Nanobody design against a Chloroflexota acyl dehydratase

The binder, a nanobody, covers a mostly helical surface of an acyl dehydratase from Chloroflexota, where tyrosines, methionines and aliphatic side chains lie among serines and acidic residues. All structures and binding effects here are computational predictions, not measurements.

Target: MCETMLGSLPALTMKITEQQLYDYADVSQDTNPLHLDKEFAETTTFGDRIAHGMLTLSLIYEMMTSQFGLDWIESGSLKVRFKGPAYIGDVIESYGKVEKWHEERNRRFIECSVGIINGRDNQEIITGTAKLQIDLLAASLNN

Starting nanobody: EVQLVESGGGVVQPGGSLRLSCVASRISFSILMMAWYRQTPGNQRDWLATITLLNGTYYADSVKGRFTVSRDNAKNTVYLQMNSLRPEDTALYYCRDLIYSYWGQGTLVTVSS

The predicted pose of the binder on its target:
């Protein structure tokens, strides 16, 4: 259990694999050869295949779910910017921090800064803001 | 088009077990977040369990210790193993994709003697 209300959110890591790119392409129907075709991708300014942006974004969803559970699942929202690539073999790492919150009646409204750093070059590949609400009455009853 | 199809529901006595399956036609469960819900007539759907991209599992207090969510990416399938079933577990059970919010049509579980 992470500490409620304070400080940094627990970081998570994910290694990007070729299978993930195939699986995501099948689900999303995003078959852009930039993600799937090594020879094509080598001709681009990226120089190799890159992960779909939504695949990398999933790590932020995982971090928020692990920290906030059902409150995130039912009330959460993200606003993000994609800032760079992740290549097959890269290990990416999430970060997050509770920036501010306020309470109204029985709810706490929380805003977090969130993002993803690529371990290969320590560059941010996603930055953004996550918002959610905690139902303080339900949380009291469950604790 | 993405389809989620639940199966494995049926009639079982109290104390029994069932395993529900949710098959996704176009979703790889290795990169998605999936959840199980249940619904009784006249009520909202209640969240039961979630399995995440990194295989984290989360459970509602009412089912913790009795239900287990798991996945088999090769079969594009998420499971809900339900043990120690009680009459109050009688409901229509749904799987849901948490990223795109696709829902299945449900599978009925009846627990009665």
């Amino acid at each position: 259990m992470c500490e409620t209300m304070l400080g940094s959110l627990p970081a998570l890591t994910m290694k990007i694999t070729e299978q993930q790119l195939y699986d995501y392409a099948d689900v999303s129907q995003d078959t852009n050869p930039l993600h799937l075709d090594k020879e094509f991708a080598e001709t681009t300014t990226f120089g190799d295949r890159i992960a779909h942006g939504m695949l990398t974004l999933s790590l932020i969803y995982e971090m928020m779910t692990s920290q906030f559970g059902l409150d995130w699942i039912e009330s959460g929202s993200l606003k993000v910017r994609f800032k760079g690539p992740a290549y097959i073999g890269d290990v990416i790492e999430s970060y997050g921090k509770v920036e501010k919150w306020h309470e109204e009646r029985n709810r706490r409204f929380i805003e977090c800064s969130v993002g993803i750093i690529n371990g290969r070059d320590n560059q941010e590949i996603i930055t953004g803001t996550a918002k959610l609400q905690i139902d303080l009455l339900a949380a009291s009853l469950n604790n | 088009e993405v389809q989620l199809v639940e199966s494995g529901g049926g009639v079982v006595q109290p104390g029994g077990s069932l395993r529900l399956s949710c098959v996704a036609s176009r979703i790889s469960f290795s990169i998605l977040m999936m959840a199980w819900y249940r619904q009784t007539p006249g009520n909202q759907r209640d969240w039961l369990a979630t399995i995440t991209l990194l295989n984290g599992t989360y459970y509602a207090d009412s089912v913790k210790g009795r239900f287990t969510v798991s996945r088999d990416n090769a079969k594009n399938t998420v499971y809900l193993q339900m043990n120690s079933l009680r009459p109050e577990d009688t409901a229509l059970y749904y799987c849901r994709d948490l990223i795109y919010s696709y829902w299945g049509q449900g599978t009925l579980v009846t627990v009665s003697s």

Numbering is sequential along each chain, with no antibody scheme. Initially, CDR1 lies by target Asp23, Tyr24 and Val27, CDR2 gathers around target Glu62, and the framework reaches target Leu70 and Glu74. Each mutant is built on the current lead, at first this starting design.

Gly56Tyr + Leu98Val changes a CDR2 glycine that grazes target Glu62 and a CDR3 leucine that grazes target Ile73. For this pair, predicted binding to the target is higher, and it becomes the current lead. Val98 packs against Ile73, while Tyr56 stays marginal. The pose shifts: binder Arg96 hydrogen-bonds to the Ile73 backbone, and CDR1 gains a contact with target Tyr24 while losing others with Gln20 and Asp23. This reseating may explain the gain.

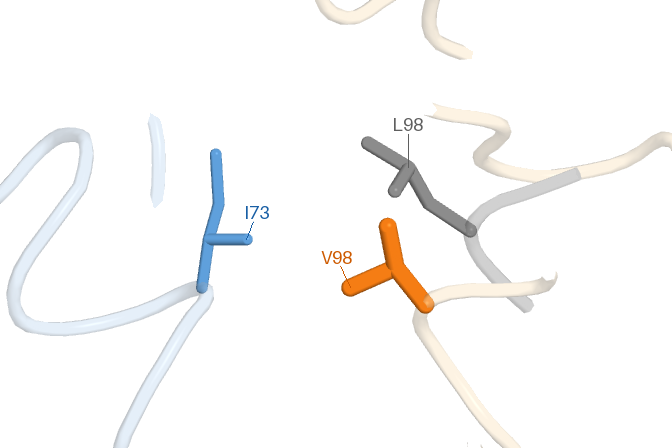
Leu98Val beside target Ile73, with the old side chain gray, the new one orange and the target's residues blue. The close-ups each come from a single predicted structure, whose polar contacts are dashed; only those that persist from model to model count as bonds in the text.

Phe29Tyr + Thr52Pro alters a CDR1 ring resting on target Tyr24 and Met54 and a CDR2 threonine hydrogen-bonded to target Glu62. The mutant is predicted to bind far less avidly than the current lead. No reliable pose emerges. Proline cannot donate that hydrogen bond, a plausible cause, though the hydroxyl added at 29 may also contribute.

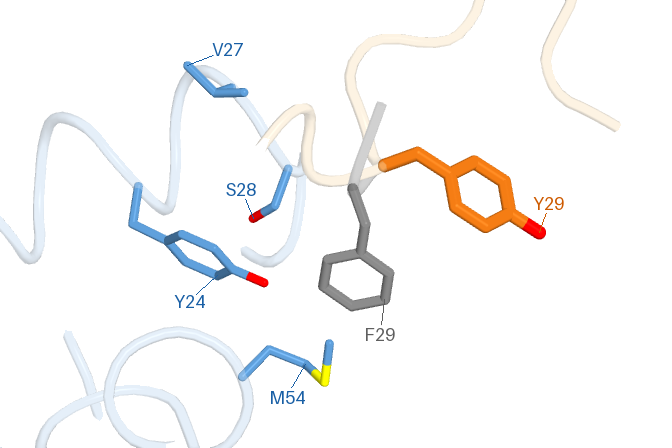
Phe29Tyr, laid onto the earlier pose, near target Tyr24 and Met54.

Ser28Gly + Ser30Ile + Leu32Tyr + Tyr56Asn mainly reworks CDR1. Binder Leu32 rests on target Tyr24, binder Ser28 and Tyr56 only brush the surface, and Ser30 has no stable partner. After these edits, the binder is predicted to bind more tightly, and all four are kept. Ile30 meets target Tyr24 and Ser28, Tyr32 covers target Met54, and Asn56 hydrogen-bonds to target Glu62. Added nonpolar packing and an amide donor for the carboxylate could both help.

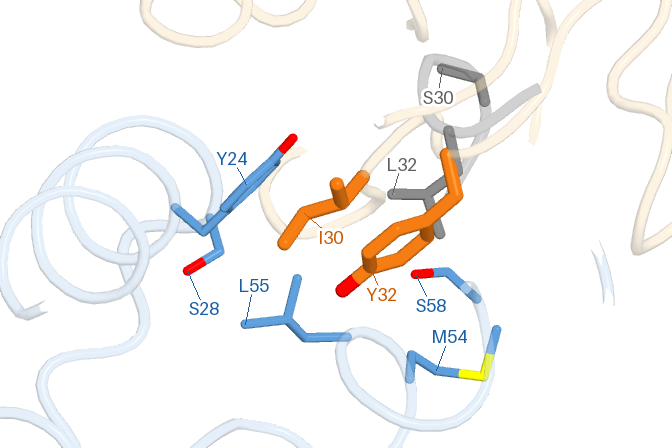
Leu32Tyr and Ser30Ile with target Tyr24, Ser28 and Met54.

Gly28Leu + Ile30Lys + Thr50Ile + Thr52Arg replaces a glycine skimming target Val27, the isoleucine on target Tyr24, and CDR2 threonines touching target Ile73 and Glu62, respectively. This variant, set against the current lead, is a much weaker predicted binder and cannot be placed with confidence. Arginine could in principle pair with glutamate, but may be too long here, and lysine puts charge where nonpolar packing was.

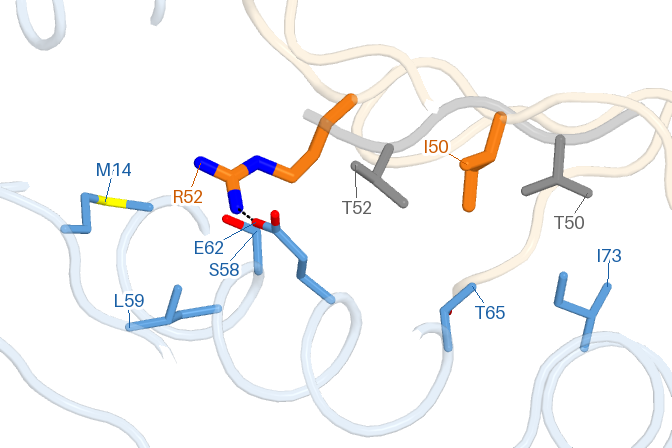
Thr52Arg and Thr50Ile with target Glu62, Thr65 and Ile73.

Phe29Tyr + Tyr32Gly + Leu53Ala + Tyr100Gly changes a phenylalanine now without a partner, two tyrosines on target Met54, and a leucine on target Tyr24. The variant is expected to bind far less avidly than the current lead. Its pose is uncertain. Trimming a side chain in each CDR at once probably removes too much packing surface.

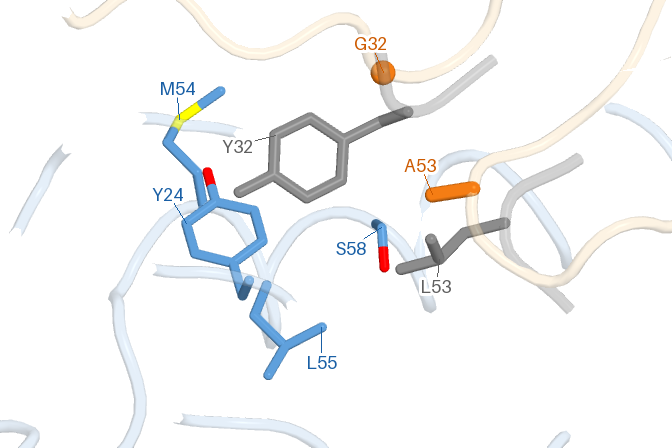
Leu53Ala and Tyr32Gly with target Tyr24, Met54, Leu55 and Ser58.

Ile27Leu + Leu54Ile swaps isomers at a CDR1 residue touching target Gln29 and a CDR2 residue touching target Met14 and Glu62. Under these edits, computed affinity goes down sharply. Leu27 keeps its contact, but Ile54 loses Met14, and binder Tyr58 and Tyr100 leave target Ser66 and Met54. Branching nearer the backbone may fit position 54 poorly.

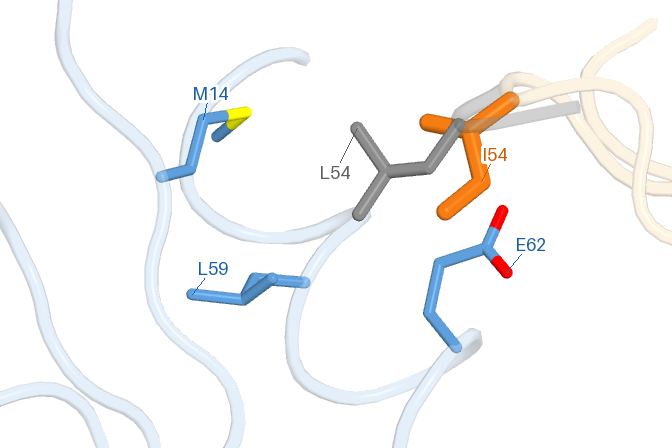
Leu54Ile with target Met14, Leu59 and Glu62.

Met34Ala + Tyr100Gly shortens a CDR1 methionine with no lasting target contact and removes the CDR3 ring on target Met54. For this pair, modelled binding is higher, and both edits carry forward. Neither new residue holds the target, but Tyr32 gains target Leu55 and Ser58 and Leu53 gains target Met14, while Tyr58 and Val98 each lose a contact. The loops may settle better with less bulk. Tyr100Gly is thus tolerated here, with Tyr32 and Leu53 present.

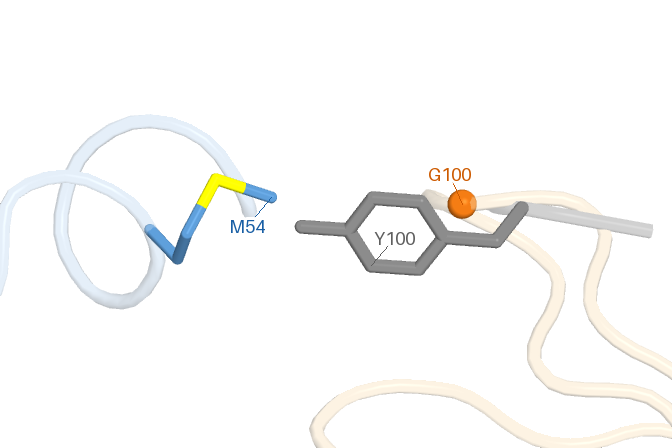
Tyr100Gly beside target Met54.

Leu53Pro + Ser101Asn replaces a CDR2 leucine that touches target Met14, Leu55 and Ser58 and bonds through its backbone to Glu62, along with a CDR3 serine lacking a partner. As modelled, the mutant should bind more avidly than the current lead, and takes its place. Pro53 sits against target Ser58 and Glu62, while Asn101 remains unengaged. Proline gives up the backbone hydrogen bond but may compensate by stiffening the loop.

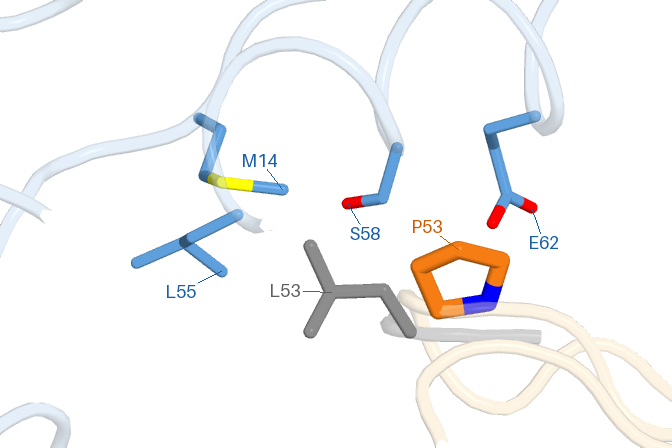
Leu53Pro with target Met14, Leu55, Ser58 and Glu62.

Ile30Phe + Tyr32Trp + Pro53Leu + Ile99Phe enlarges four contact residues. Ile30 and Tyr32 share target Tyr24, Pro53 meets target Ser58 and Glu62, and CDR3 Ile99 meets target Ser58 and Tyr61. After these edits, the binder is predicted to bind much more loosely. The new rings all find contacts, but Trp32 loses Ser58, Leu53 hardly reaches the target, and binder Leu54 loses its backbone bond to Glu62. The added bulk may push CDR2 out of position.

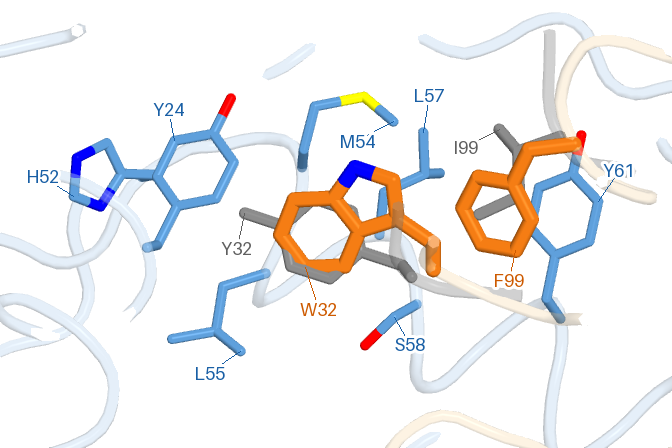
Tyr32Trp and Ile99Phe with target Tyr24, Met54, Ser58 and Tyr61.

Gly28Asp + Thr50Asp changes the glycine now bonded backbone to backbone with target Ser28 and the threonine on target Ile73. Set against the current lead, this variant is expected to be a far weaker binder. It yields no trustworthy pose. Burying a carboxylate against isoleucine is probably costly, especially with target Glu74 next in the chain.

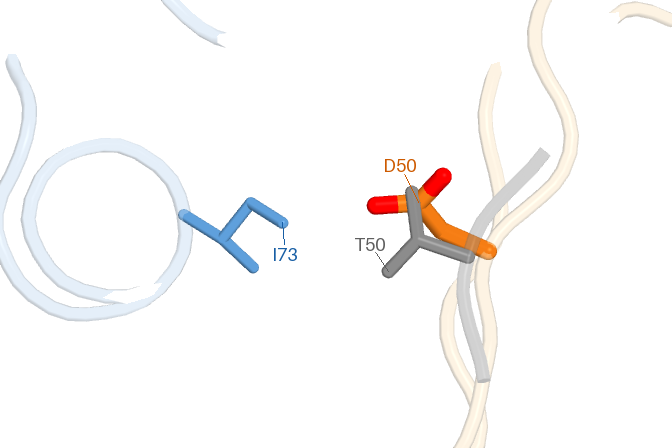
Thr50Asp beside target Ile73.

Thr52His + Ile99Val alters the threonine that bonds to target Glu62 and touches Thr65, and the isoleucine on target Ser58 and Tyr61. The variant is predicted to bind much less avidly than the current lead. Its placement is unresolved. Proline, arginine and histidine at 52 all accompany this result, suggesting a need for a small hydrogen-bond donor, although none is tested alone.

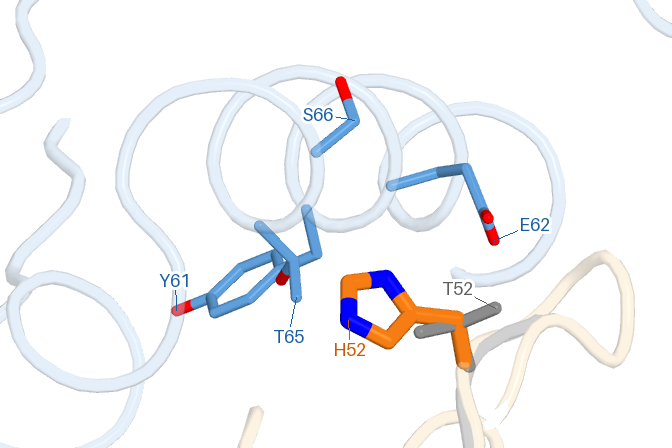
Thr52His, laid onto the earlier pose, near target Glu62 and Thr65.

Gly28Arg + Tyr58His replaces the glycine bonded to target Ser28 and a CDR2 tyrosine lying on target Thr65. Under these edits, predicted affinity holds about steady, and the current lead stays. Arg28 only brushes target Asp30, His58 skims Thr65, and binder Met33 picks up target Ile73. The original contacts may be dispensable, or the new one may offset them.

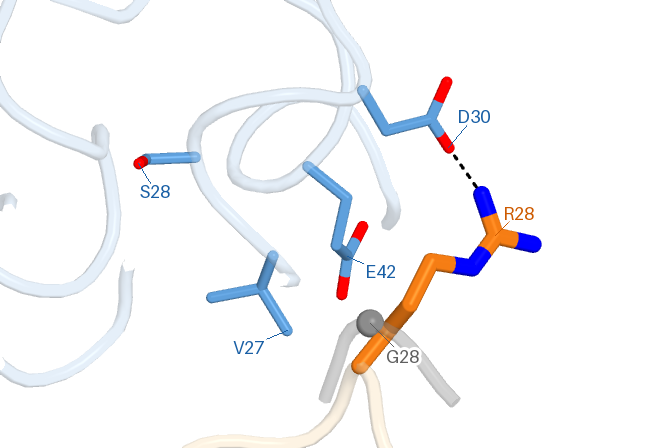
Gly28Arg with target Val27, Ser28, Asp30 and Glu42.

Gly28Gln + Leu54Asn changes the same glycine and the leucine spanning target Met14 and Glu62. For this pair, computed binding is lower. Gln28 rests on target Ser28. Asn54 keeps the backbone bond to Glu62 but loses Met14, and binder Pro53 slips off Glu62. As with isoleucine at 54, lost packing on the methionine is a plausible cost.

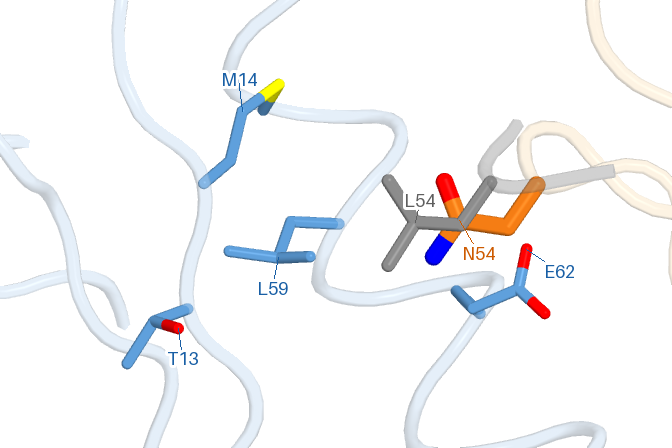
Leu54Asn with target Thr13, Met14, Leu59 and Glu62.

Ile30Tyr + Tyr32Trp + Asn56Lys + Val98Phe alters the two CDR1 residues on target Tyr24, the asparagine bonded to target Glu62, and the valine now on target Tyr61. As modelled, the mutant should bind less avidly than the current lead. The rings pack broadly, with Phe98 reaching target Trp72 and Ile73, but Lys56 makes no bond to Glu62. Binder Arg96 loses its salt bridge to target Glu74, and Met33 and Leu54 leave target Tyr61 and Met14. These losses seem to outweigh the aromatic gains.

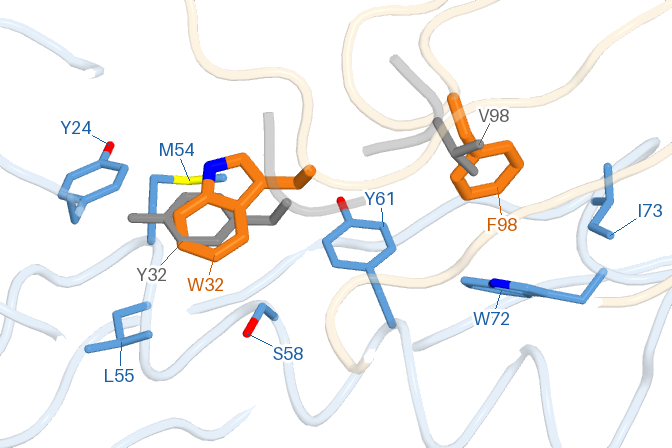
Tyr32Trp and Val98Phe with target Tyr24, Met54, Tyr61, Trp72 and Ile73.

Ile30Trp + Met33Thr replaces the isoleucine on target Tyr24 and a CDR1 methionine lying across target Tyr61 and Thr65. After these edits, the binder is expected to bind far more loosely. Neither new residue keeps a stable contact, and Pro53 and Ile99 each lose some packing. Tryptophan may be too large for its site, and threonine too short to replace methionine.

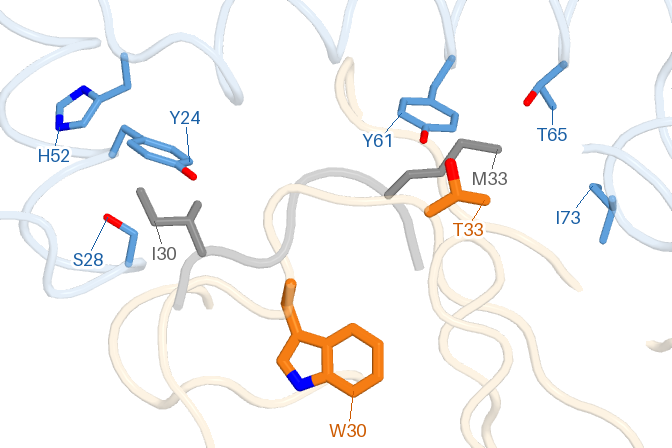
Met33Thr and Ile30Trp with target Tyr24, Tyr61 and Thr65.

The best design is the lead reached with Leu53Pro + Ser101Asn, and it is predicted to bind far better than the start. In total it carries Ser28Gly + Ser30Ile + Leu32Tyr + Met34Ala + Leu53Pro + Gly56Asn + Leu98Val + Tyr100Gly + Ser101Asn.

Final nanobody: EVQLVESGGGVVQPGGSLRLSCVASRIGFIIYMAAWYRQTPGNQRDWLATITPLNNTYYADSVKGRFTVSRDNAKNTVYLQMNSLRPEDTALYYCRDVIGNYWGQGTLVTVSS

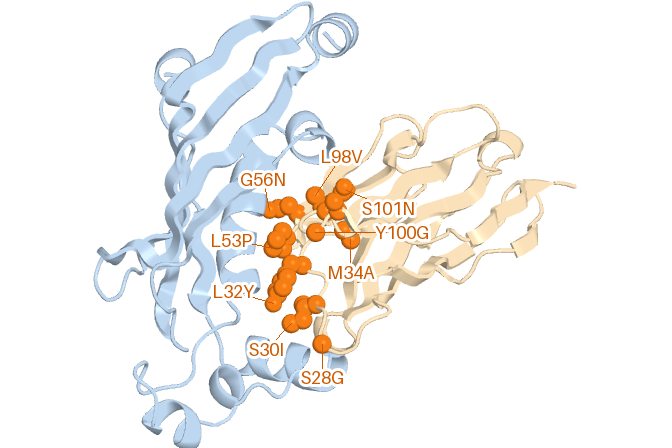
The final complex, with the target pale blue, the binder pale orange and side chains that differ from the start as orange spheres.

The predictions favor a compact CDR2 around target Glu62, with hydrogen bonds from binder Thr52, Asn56 and the Leu54 backbone, proline at 53, and the Leu54 side chain reaching target Met14. In CDR1 they favor aliphatic Ile30 on target Tyr24, Tyr32 across target Tyr24, Met54, Leu55 and Ser58, and a long, flexible Met33 on target Tyr61 and Thr65. Binder Val98 and Ile99 add modest nonpolar bulk against Tyr61, Trp47 and Thr50 cover target Leu70 and Ile73, and Tyr37 and Arg96 hold target Glu74.

Binder positions 28 and 58 appear to allow some change, and 100 needs no ring. The predictions disfavor replacing Thr52 or Leu54, shortening Met33, placing charge at 30 or 50, and crowding several larger aromatics into the interface. Because every mutant combines edits, each single-position preference remains an inference.